# Reading a minibinder's interface with a Nudix hydrolase

The surface this binder covers has two parts: an exposed strand and, beside it, a helical patch of nonpolar side chains bordered by charges. It belongs to a Nudix hydrolase domain-containing protein from the Patescibacteria group. Every structure and binding outcome here comes from a model, and none has been measured.

The target: MNHKNQGINQNDGVALGIVLSVQTGKIILVKNIQHKDPKWRIPGGTIKTENNELPMNAFVREVGEETGIQLDQNSVVFLMRILSRNKNPHYYHVFGGFVDDFSNLNTGPTKEEDSDAVLIAHEFTIDEVTPKIMLHPHFIMLREGLKKIHSL

The starting minibinder, 90 residues long: MEKTLDEKQKIIRSKLIEIFESLGYEVISTKIEEFFIEISARKGDREIDVFVFIEEDDGDEFWIVFVRRNDDLYILEIDDIDKIVILLSR

Predicted structure:
């Protein structure tokens, strides 16, 4: 039986994820410095469904835009899909993306063309990341995503 | 009396346990972390993990709830913790 959520296209929503360095085990987080008391989040953004963009392609595009890291699609894995059941339901599509290192990381600031956001990007060890510094839903996505990565 | 975040979390944990048990779940474990409460519960073959963050916006308290039910994942923002029943009743 097909278990669609009431008219929500499974390819709609947000694509985001864990960009991980194979050499160091570090990850990349981004932060919109225009926010009051900004928090770190995993890189990603809205899927351009008007362009028939697939969630994986949106993840790769957003990582490139926000961090300068060019992910090879063959090094990207799907980790989980989360249904947001708020008043505007949509999916979070969470991926893992692997690179050798972050030597090409663009730390920013980077002005996003389609918004007022100004982003910075930093690399973190897993131990440095706590709920205190991170957007809370993204912290849970990160923790659960890392469990899936480690089980591969 | 003023309540610390820790005291608020303990109150919410107790309410969550009551809600789970009222729905027929066996609570397997609970844990209070610095910024969220984690509860694991089971009813037959249905396993649920719940993560609840107590949030504040401009003086108004609300909760972000992340639910893992077997392989299904959900997130909901609620303004009354009793509304978690919406997620748990499915």
């Amino acid at each position: 039986m097909n278990h669609k959520n009431q008219g929500i296209n499974q390819n709609d929503g947000v694509a985001l994820g864990i960009v991980l360095s194979v050499q160091t085990g570090k990850i990349i987080l981004v932060k919109n410095i225009q926010h009051k008391d900004p928090k770190w989040r995993i890189p990603g953004g809205t899927i351009k469904t008007e362009n028939n963009e697939l969630p994986m392609n949106a993840f790769v595009r957003e990582v490139g835009e926000e961090t300068g890291i060019q992910l090879d699609q063959n090094s990207v894995v799907f980790l989980m899909r989360i249904l947001s059941r708020n008043k505007n339901p949509h999916y979070y599509h969470v991926f893992g993306g692997f690179v050798d290192d972050f030597s090409n990381l663009n730390t920013g600031p980077t002005k996003e063309e389609d918004s007022d956001a100004v982003l910075i990007a930093h690399e973190f060890t897993i131990d440095e990341v706590t709920p205190k510094i991170m957007l809370h839903p993204h912290f849970i996505m990160l923790r659960e995503g890392l469990k899936k990565i480690h089980s591969l | 009396m003023e309540k610390t975040l820790d005291e608020k979390q303990k109150i919410i944990r107790s309410k969550l346990i009551e809600i789970f048990e009222s729905l027929g779940y066996e609570v397997i474990s609970t844990k209070i972390e610095e910024f969220f409460i984690e509860i694991s519960a089971r009813k037959g073959d249905r396993e649920i993990d719940v993560f609840v963050f107590i949030e504040e916006d401009d003086g108004d308290e609300f909760w972000i709830v992340f639910v893992r039910r077997n392989d299904d994942l959900y997130i909901l923002e609620i303004d009354d913790i009793d509304k978690i029943v919406i997620l748990l009743s499915r």

Each mutant is made from the best design so far, called the parent, and replaces it only if predicted to bind better.

## The sheet face and its neighboring loop

Does changing the binder's phenylalanine 66 to asparagine make it bind better? No, it is predicted to bind worse. From strand 4, the ring rests on the target's Ile82 and Ile140, while asparagine reaches only Ile140. The binder's strand 5 also loses a backbone hydrogen bond to target Leu83, suggesting that the ring helps seat the neighboring strand.

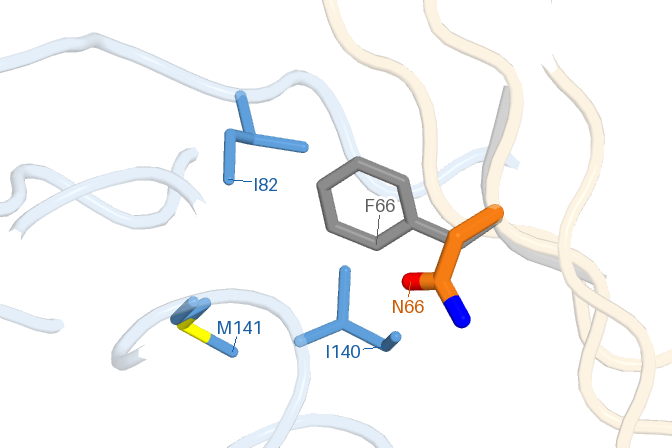
Phenylalanine 66 (gray) to asparagine (orange), with target Ile82, Ile140 and Met141 in blue. The close-ups each come from a single predicted structure, whose polar contacts are dashed; the discussion ignores those that don't recur across predictions.

After phenylalanine 35 to valine together with phenylalanine 66 to asparagine, does the binder hold on more or less avidly? Far less avidly, the model suggests. The parent's loop residue Phe35 lies against target Pro131 and Lys132, but the mutant cannot be placed reliably. Valine apparently adds to the harm of Asn66, though we have no new contacts to say how.

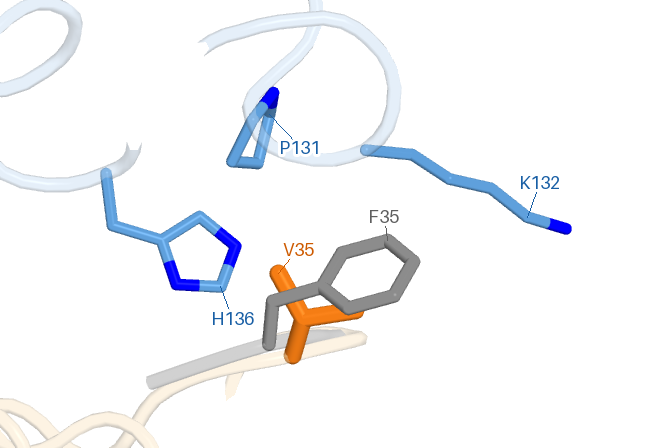
Phenylalanine 35 to valine, beside target Pro131, Lys132 and His136.

## The edge strand and strand 3

What do glutamate 55 to isoleucine and leucine 73 to glutamate do to affinity? They lower the predicted affinity sharply. In the parent, Glu55 on strand 3 hydrogen-bonds to target His136, while Leu73 on strand 5 touches target Met80 and Ile82 and pairs its backbone with Leu83. This mutant has no dependable modelled pose, so it cannot tell us which contacts fail.

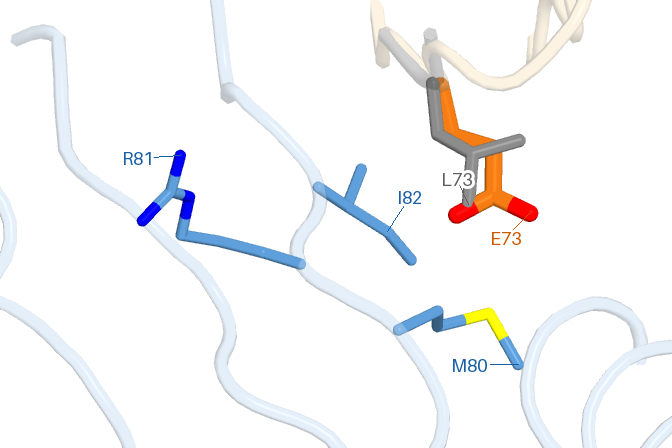
Leucine 73 to glutamate, overlaid on the parent's pose, near target Met80, Arg81 and Ile82.

Does leucine 73 to glutamate alone help or harm? It harms predicted binding, though less than the pair, which implicates Ile55 too. Glutamate still touches target Met80 but loses Ile82 and the backbone bond to Leu83. A charge is probably a poor fit for this nonpolar spot where the two chains pair.

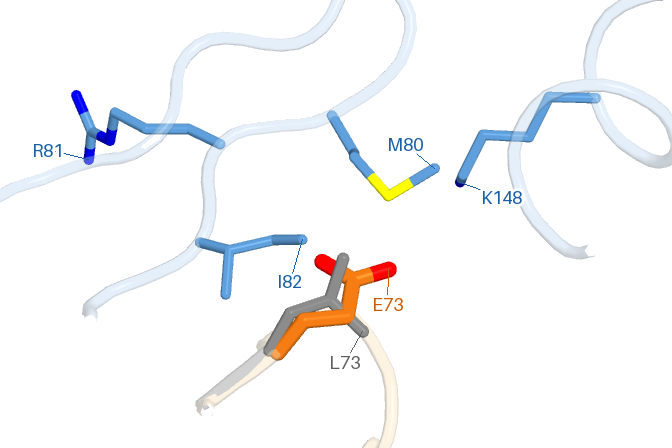
Leucine 73 to glutamate, with target Met80, Arg81, Ile82 and Lys148.

Do phenylalanine 53 to tyrosine and tyrosine 74 to phenylalanine make a better binder? No, the prediction is about the same. Binder residue 53 still meets target His136 and Ile140, and binder residue 74 still meets target Leu83 and Arg85. With both rings retained, the hydroxyl groups seem to matter little.

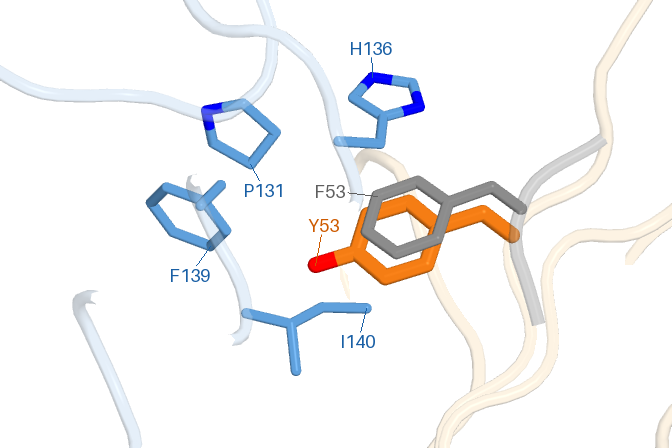
Phenylalanine 53 to tyrosine, among target Pro131, His136, Phe139 and Ile140.

## The first helix and an outlying loop

Which binds more tightly, the parent or a mutant with isoleucine 12 to valine and aspartate 45 to serine? Neither; they look equivalent in the model. These binder positions, in helix 1 and a loop, make no lasting contact with the target before or after.

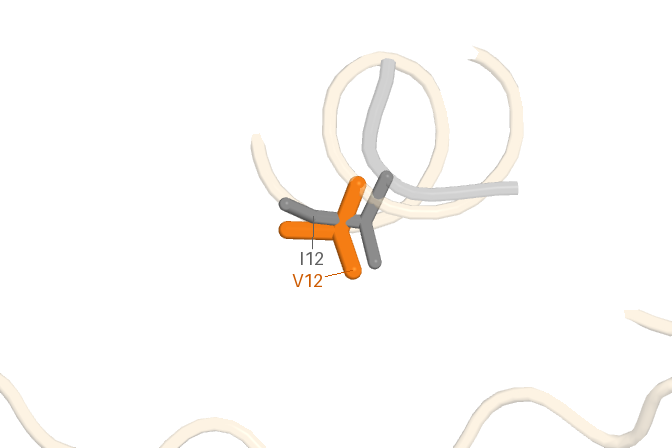
Isoleucine 12 to valine, with no target residue near enough to draw.

## Strands 3, 4 and 5

Do isoleucine 64 to leucine and arginine 68 to glutamine improve binding? No, predicted binding drops. Both sit on strand 4. Leucine keeps the contact with target Pro137, but glutamine only grazes target Glu144, with which arginine forms a salt bridge. Losing that charge pair is the likelier cause, although neither mutation is tested alone.

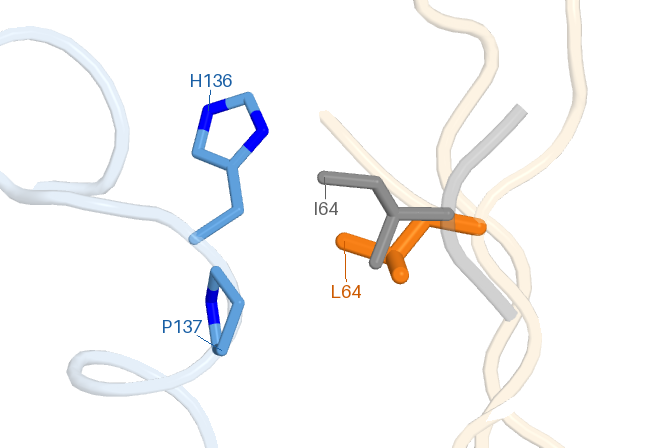
Isoleucine 64 to leucine, next to target His136 and Pro137.

After leucine 76 to lysine, is binding more or less avid? Less avid, by the model's account. On strand 5, lysine lies against target Arg85 as leucine does, and even adds a hydrogen bond to its backbone. But it brings a positive charge toward an arginine, and the binder's Ile75 loses contact with target Tyr92. Either cost may outweigh the new bond.

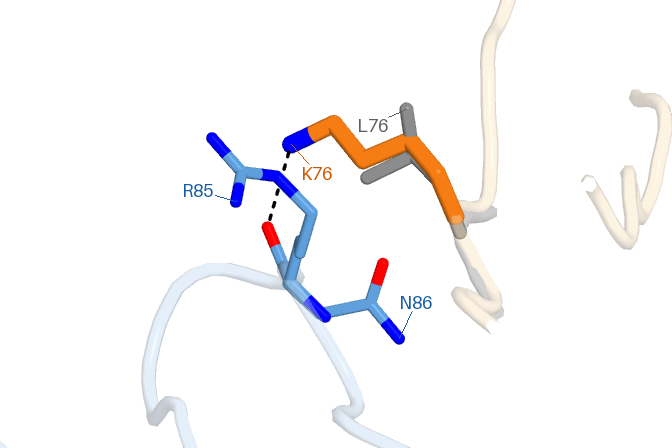
Leucine 76 to lysine, beside target Arg85 and Asn86.

What do leucine 73 to alanine and isoleucine 75 to leucine do to affinity? They raise it in the prediction, and this mutant becomes the parent. The binder's Ala73 gives up target Met80 but keeps Ile82, while its Leu75 trades target Ile82 for Pro137 and keeps Tyr92. The backbone bonds to target Leu83 and Arg85 survive, and the binder's Phe51 and Phe66 now touch target Glu144. Together, the mutations may settle the sheet more snugly against the helical patch.

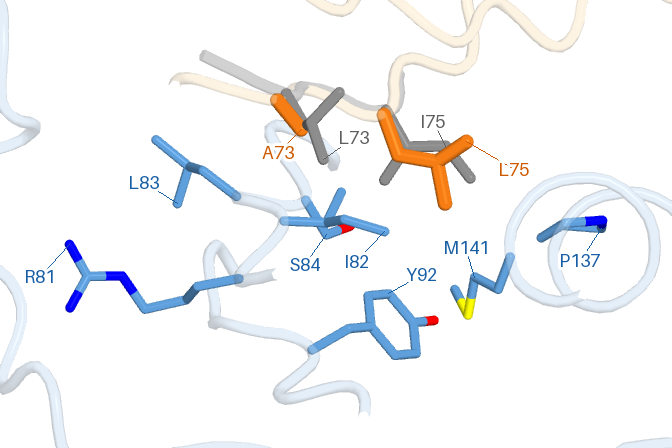
Leucine 73 to alanine and isoleucine 75 to leucine, with target Ile82, Leu83, Tyr92 and Pro137.

Do glutamate 55 to asparagine and isoleucine 64 to asparagine help or harm? They harm computed binding. The binder's Asn55 keeps a hydrogen bond to target His136, but its Asn64 merely brushes target His136 and Pro137, where isoleucine rests on the proline. The cost could come from poorer nonpolar packing, the missing negative charge, or both.

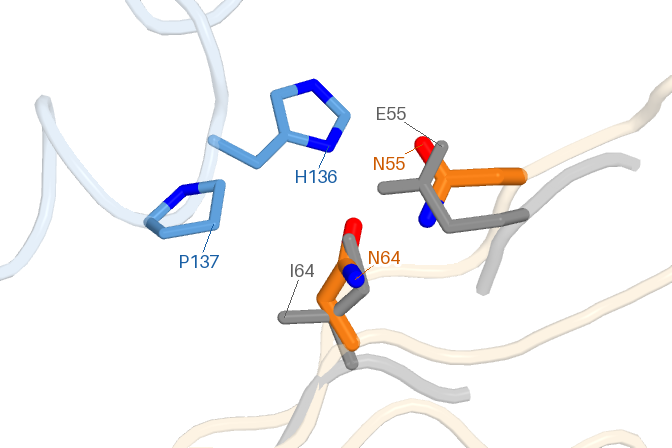
Glutamate 55 to asparagine and isoleucine 64 to asparagine, near target His136 and Pro137.

Do phenylalanine 53 to isoleucine and arginine 68 to glutamine make a better binder? No, a worse one is predicted. The binder's Ile53 keeps target His136 but loses Ile140, and its Gln68 again forfeits the salt bridge to target Glu144. Both mutants carrying Gln68 fare worse, which points toward that bridge without clearing the loss of the ring.

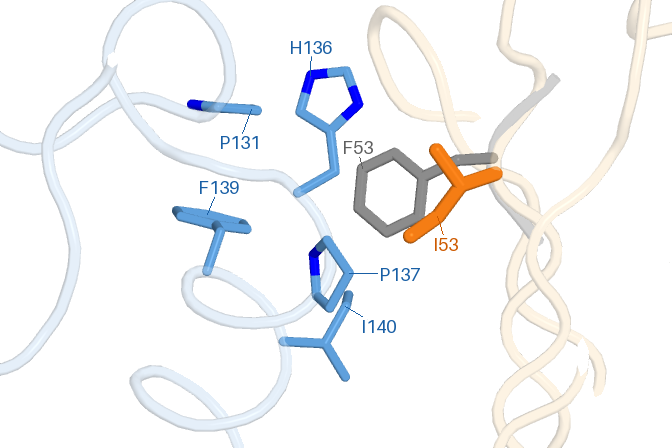
Phenylalanine 53 to isoleucine, among target Pro131, His136, Pro137, Phe139 and Ile140.

Compare leucine 76 to phenylalanine with the parent: which binds more tightly? Neither; their predictions are about level. The ring leans on target Arg85 just as leucine does. Since bulk is tolerated here, charge looks the likelier explanation for the earlier trouble with lysine.

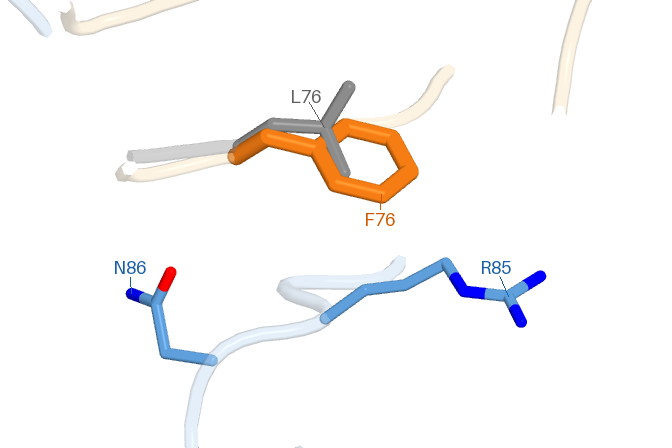
Leucine 76 to phenylalanine, beside target Arg85 and Asn86.

Do leucine 75 to phenylalanine and leucine 87 to methionine strengthen binding? No, modelled binding stays about the same, and the parent stands. The binder's Phe75 keeps leucine's contacts and adds target Ile82, Ser84, Ile140 and Met141. Its Met87, in helix 2, settles on target Arg85, which leucine only skims. Touching more residues does not necessarily improve a design.

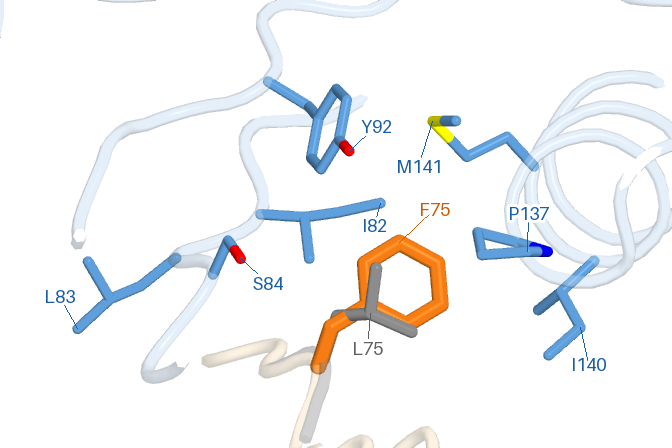
Leucine 75 to phenylalanine, surrounded by target Ile82, Ser84, Tyr92, Pro137, Ile140 and Met141.

## Around and across the helical patch

After arginine 69 to isoleucine, does the binder hold on more or less avidly? More avidly, the model suggests, and the mutation is carried forward. Neither side chain at this strand 4 position keeps a stable contact with the target, so contacts do not explain the gain. Weaker long-range repulsion from target Arg85 is one possibility.

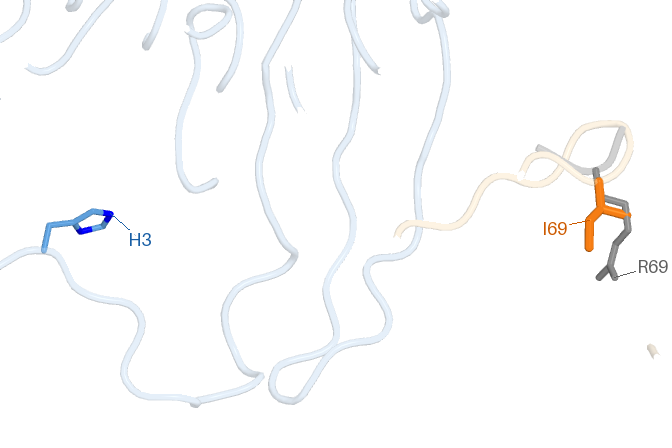
Arginine 69 to isoleucine, with target His3.

What do phenylalanine 35 to aspartate and phenylalanine 51 to isoleucine do to affinity? They raise the predicted affinity, and both pass into the parent. The binder's Asp35 still touches target Pro131 and now forms a salt bridge with Lys132, as does the binder's Glu34. On strand 3, Ile51 sits on target Ile140, whereas the ring lies against target Arg143 and Glu144. Both changes plausibly match their surroundings better, acid to base and nonpolar to nonpolar, but the credit cannot be divided.

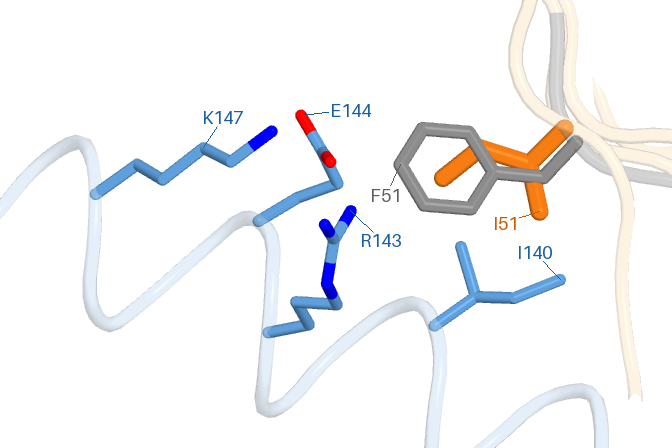
Phenylalanine 51 to isoleucine, with target Ile140, Arg143, Glu144 and Lys147.

Do glutamate 55 to lysine and phenylalanine 66 to leucine help or harm? They harm predicted binding greatly. The binder's Lys55 still hydrogen-bonds to target His136, though with the opposite charge. Its Leu66 keeps target Ile140 and Glu144 but loses Ile82, echoing the asparagine mutant, and its Leu75 slips off target Pro137. The shorter reach and the reversed charge may both contribute.

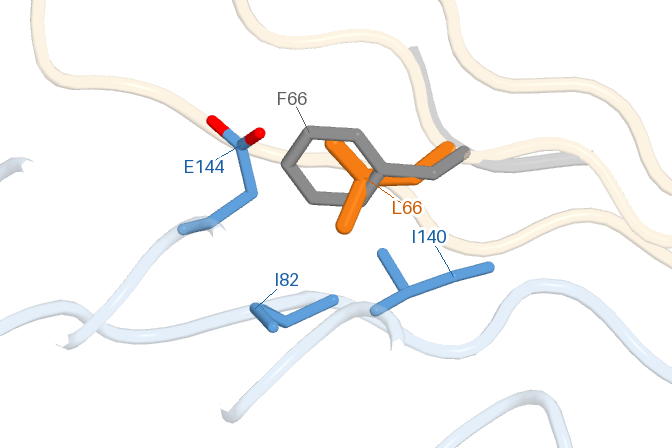
Phenylalanine 66 to leucine, with target Ile82, Ile140 and Glu144.

## The whole interface

The best design combines leucine 73 to alanine, isoleucine 75 to leucine, arginine 69 to isoleucine, phenylalanine 35 to aspartate and phenylalanine 51 to isoleucine. It is predicted to bind far better than the start, with a confidently modelled interface.

Its sequence: MEKTLDEKQKIIRSKLIEIFESLGYEVISTKIEEDFIEISARKGDREIDVIVFIEEDDGDEFWIVFVRINDDAYLLEIDDIDKIVILLSR

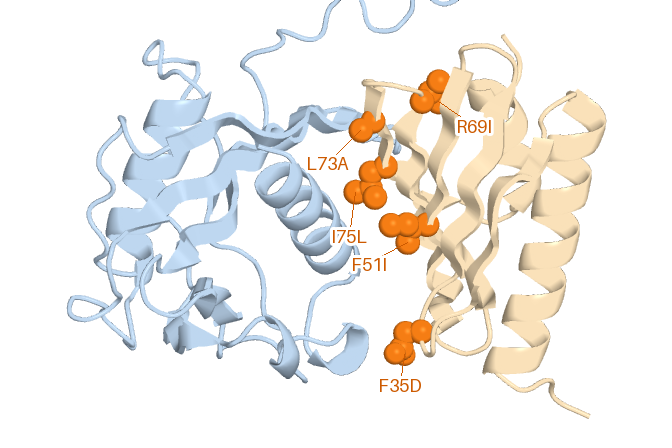
The final complex, with the target pale blue, the binder pale orange and the mutated side chains as orange spheres.

So what does this target want? The predictions favor an edge strand that pairs with the backbone of target Leu83 and Arg85. Along it, they prefer alanine at binder position 73 together with leucine at 75, and accept phenylalanine at 74, 75 or 76.

Across the binder's sheet, they favor a nonpolar face: Phe66 spanning target Ile82 and Ile140, accompanied by a ring at binder position 53 and isoleucines at 51 and 64. Around that face, the favored design sets binder Glu34 and Asp35 against target Lys132, binder Glu55 against target His136, and binder Arg68 against target Glu144. Isoleucine is preferred to arginine at binder position 69. The binder's Phe36 and Glu38 both meet target Arg143, but their importance is untested.

The predictions argue against glutamate at binder position 73, lysine at 76 and asparagine at 66. Less certainly, since the evidence comes from paired mutations, they also discourage shrinking the binder's Phe66 to leucine or giving up its Glu55 or Arg68.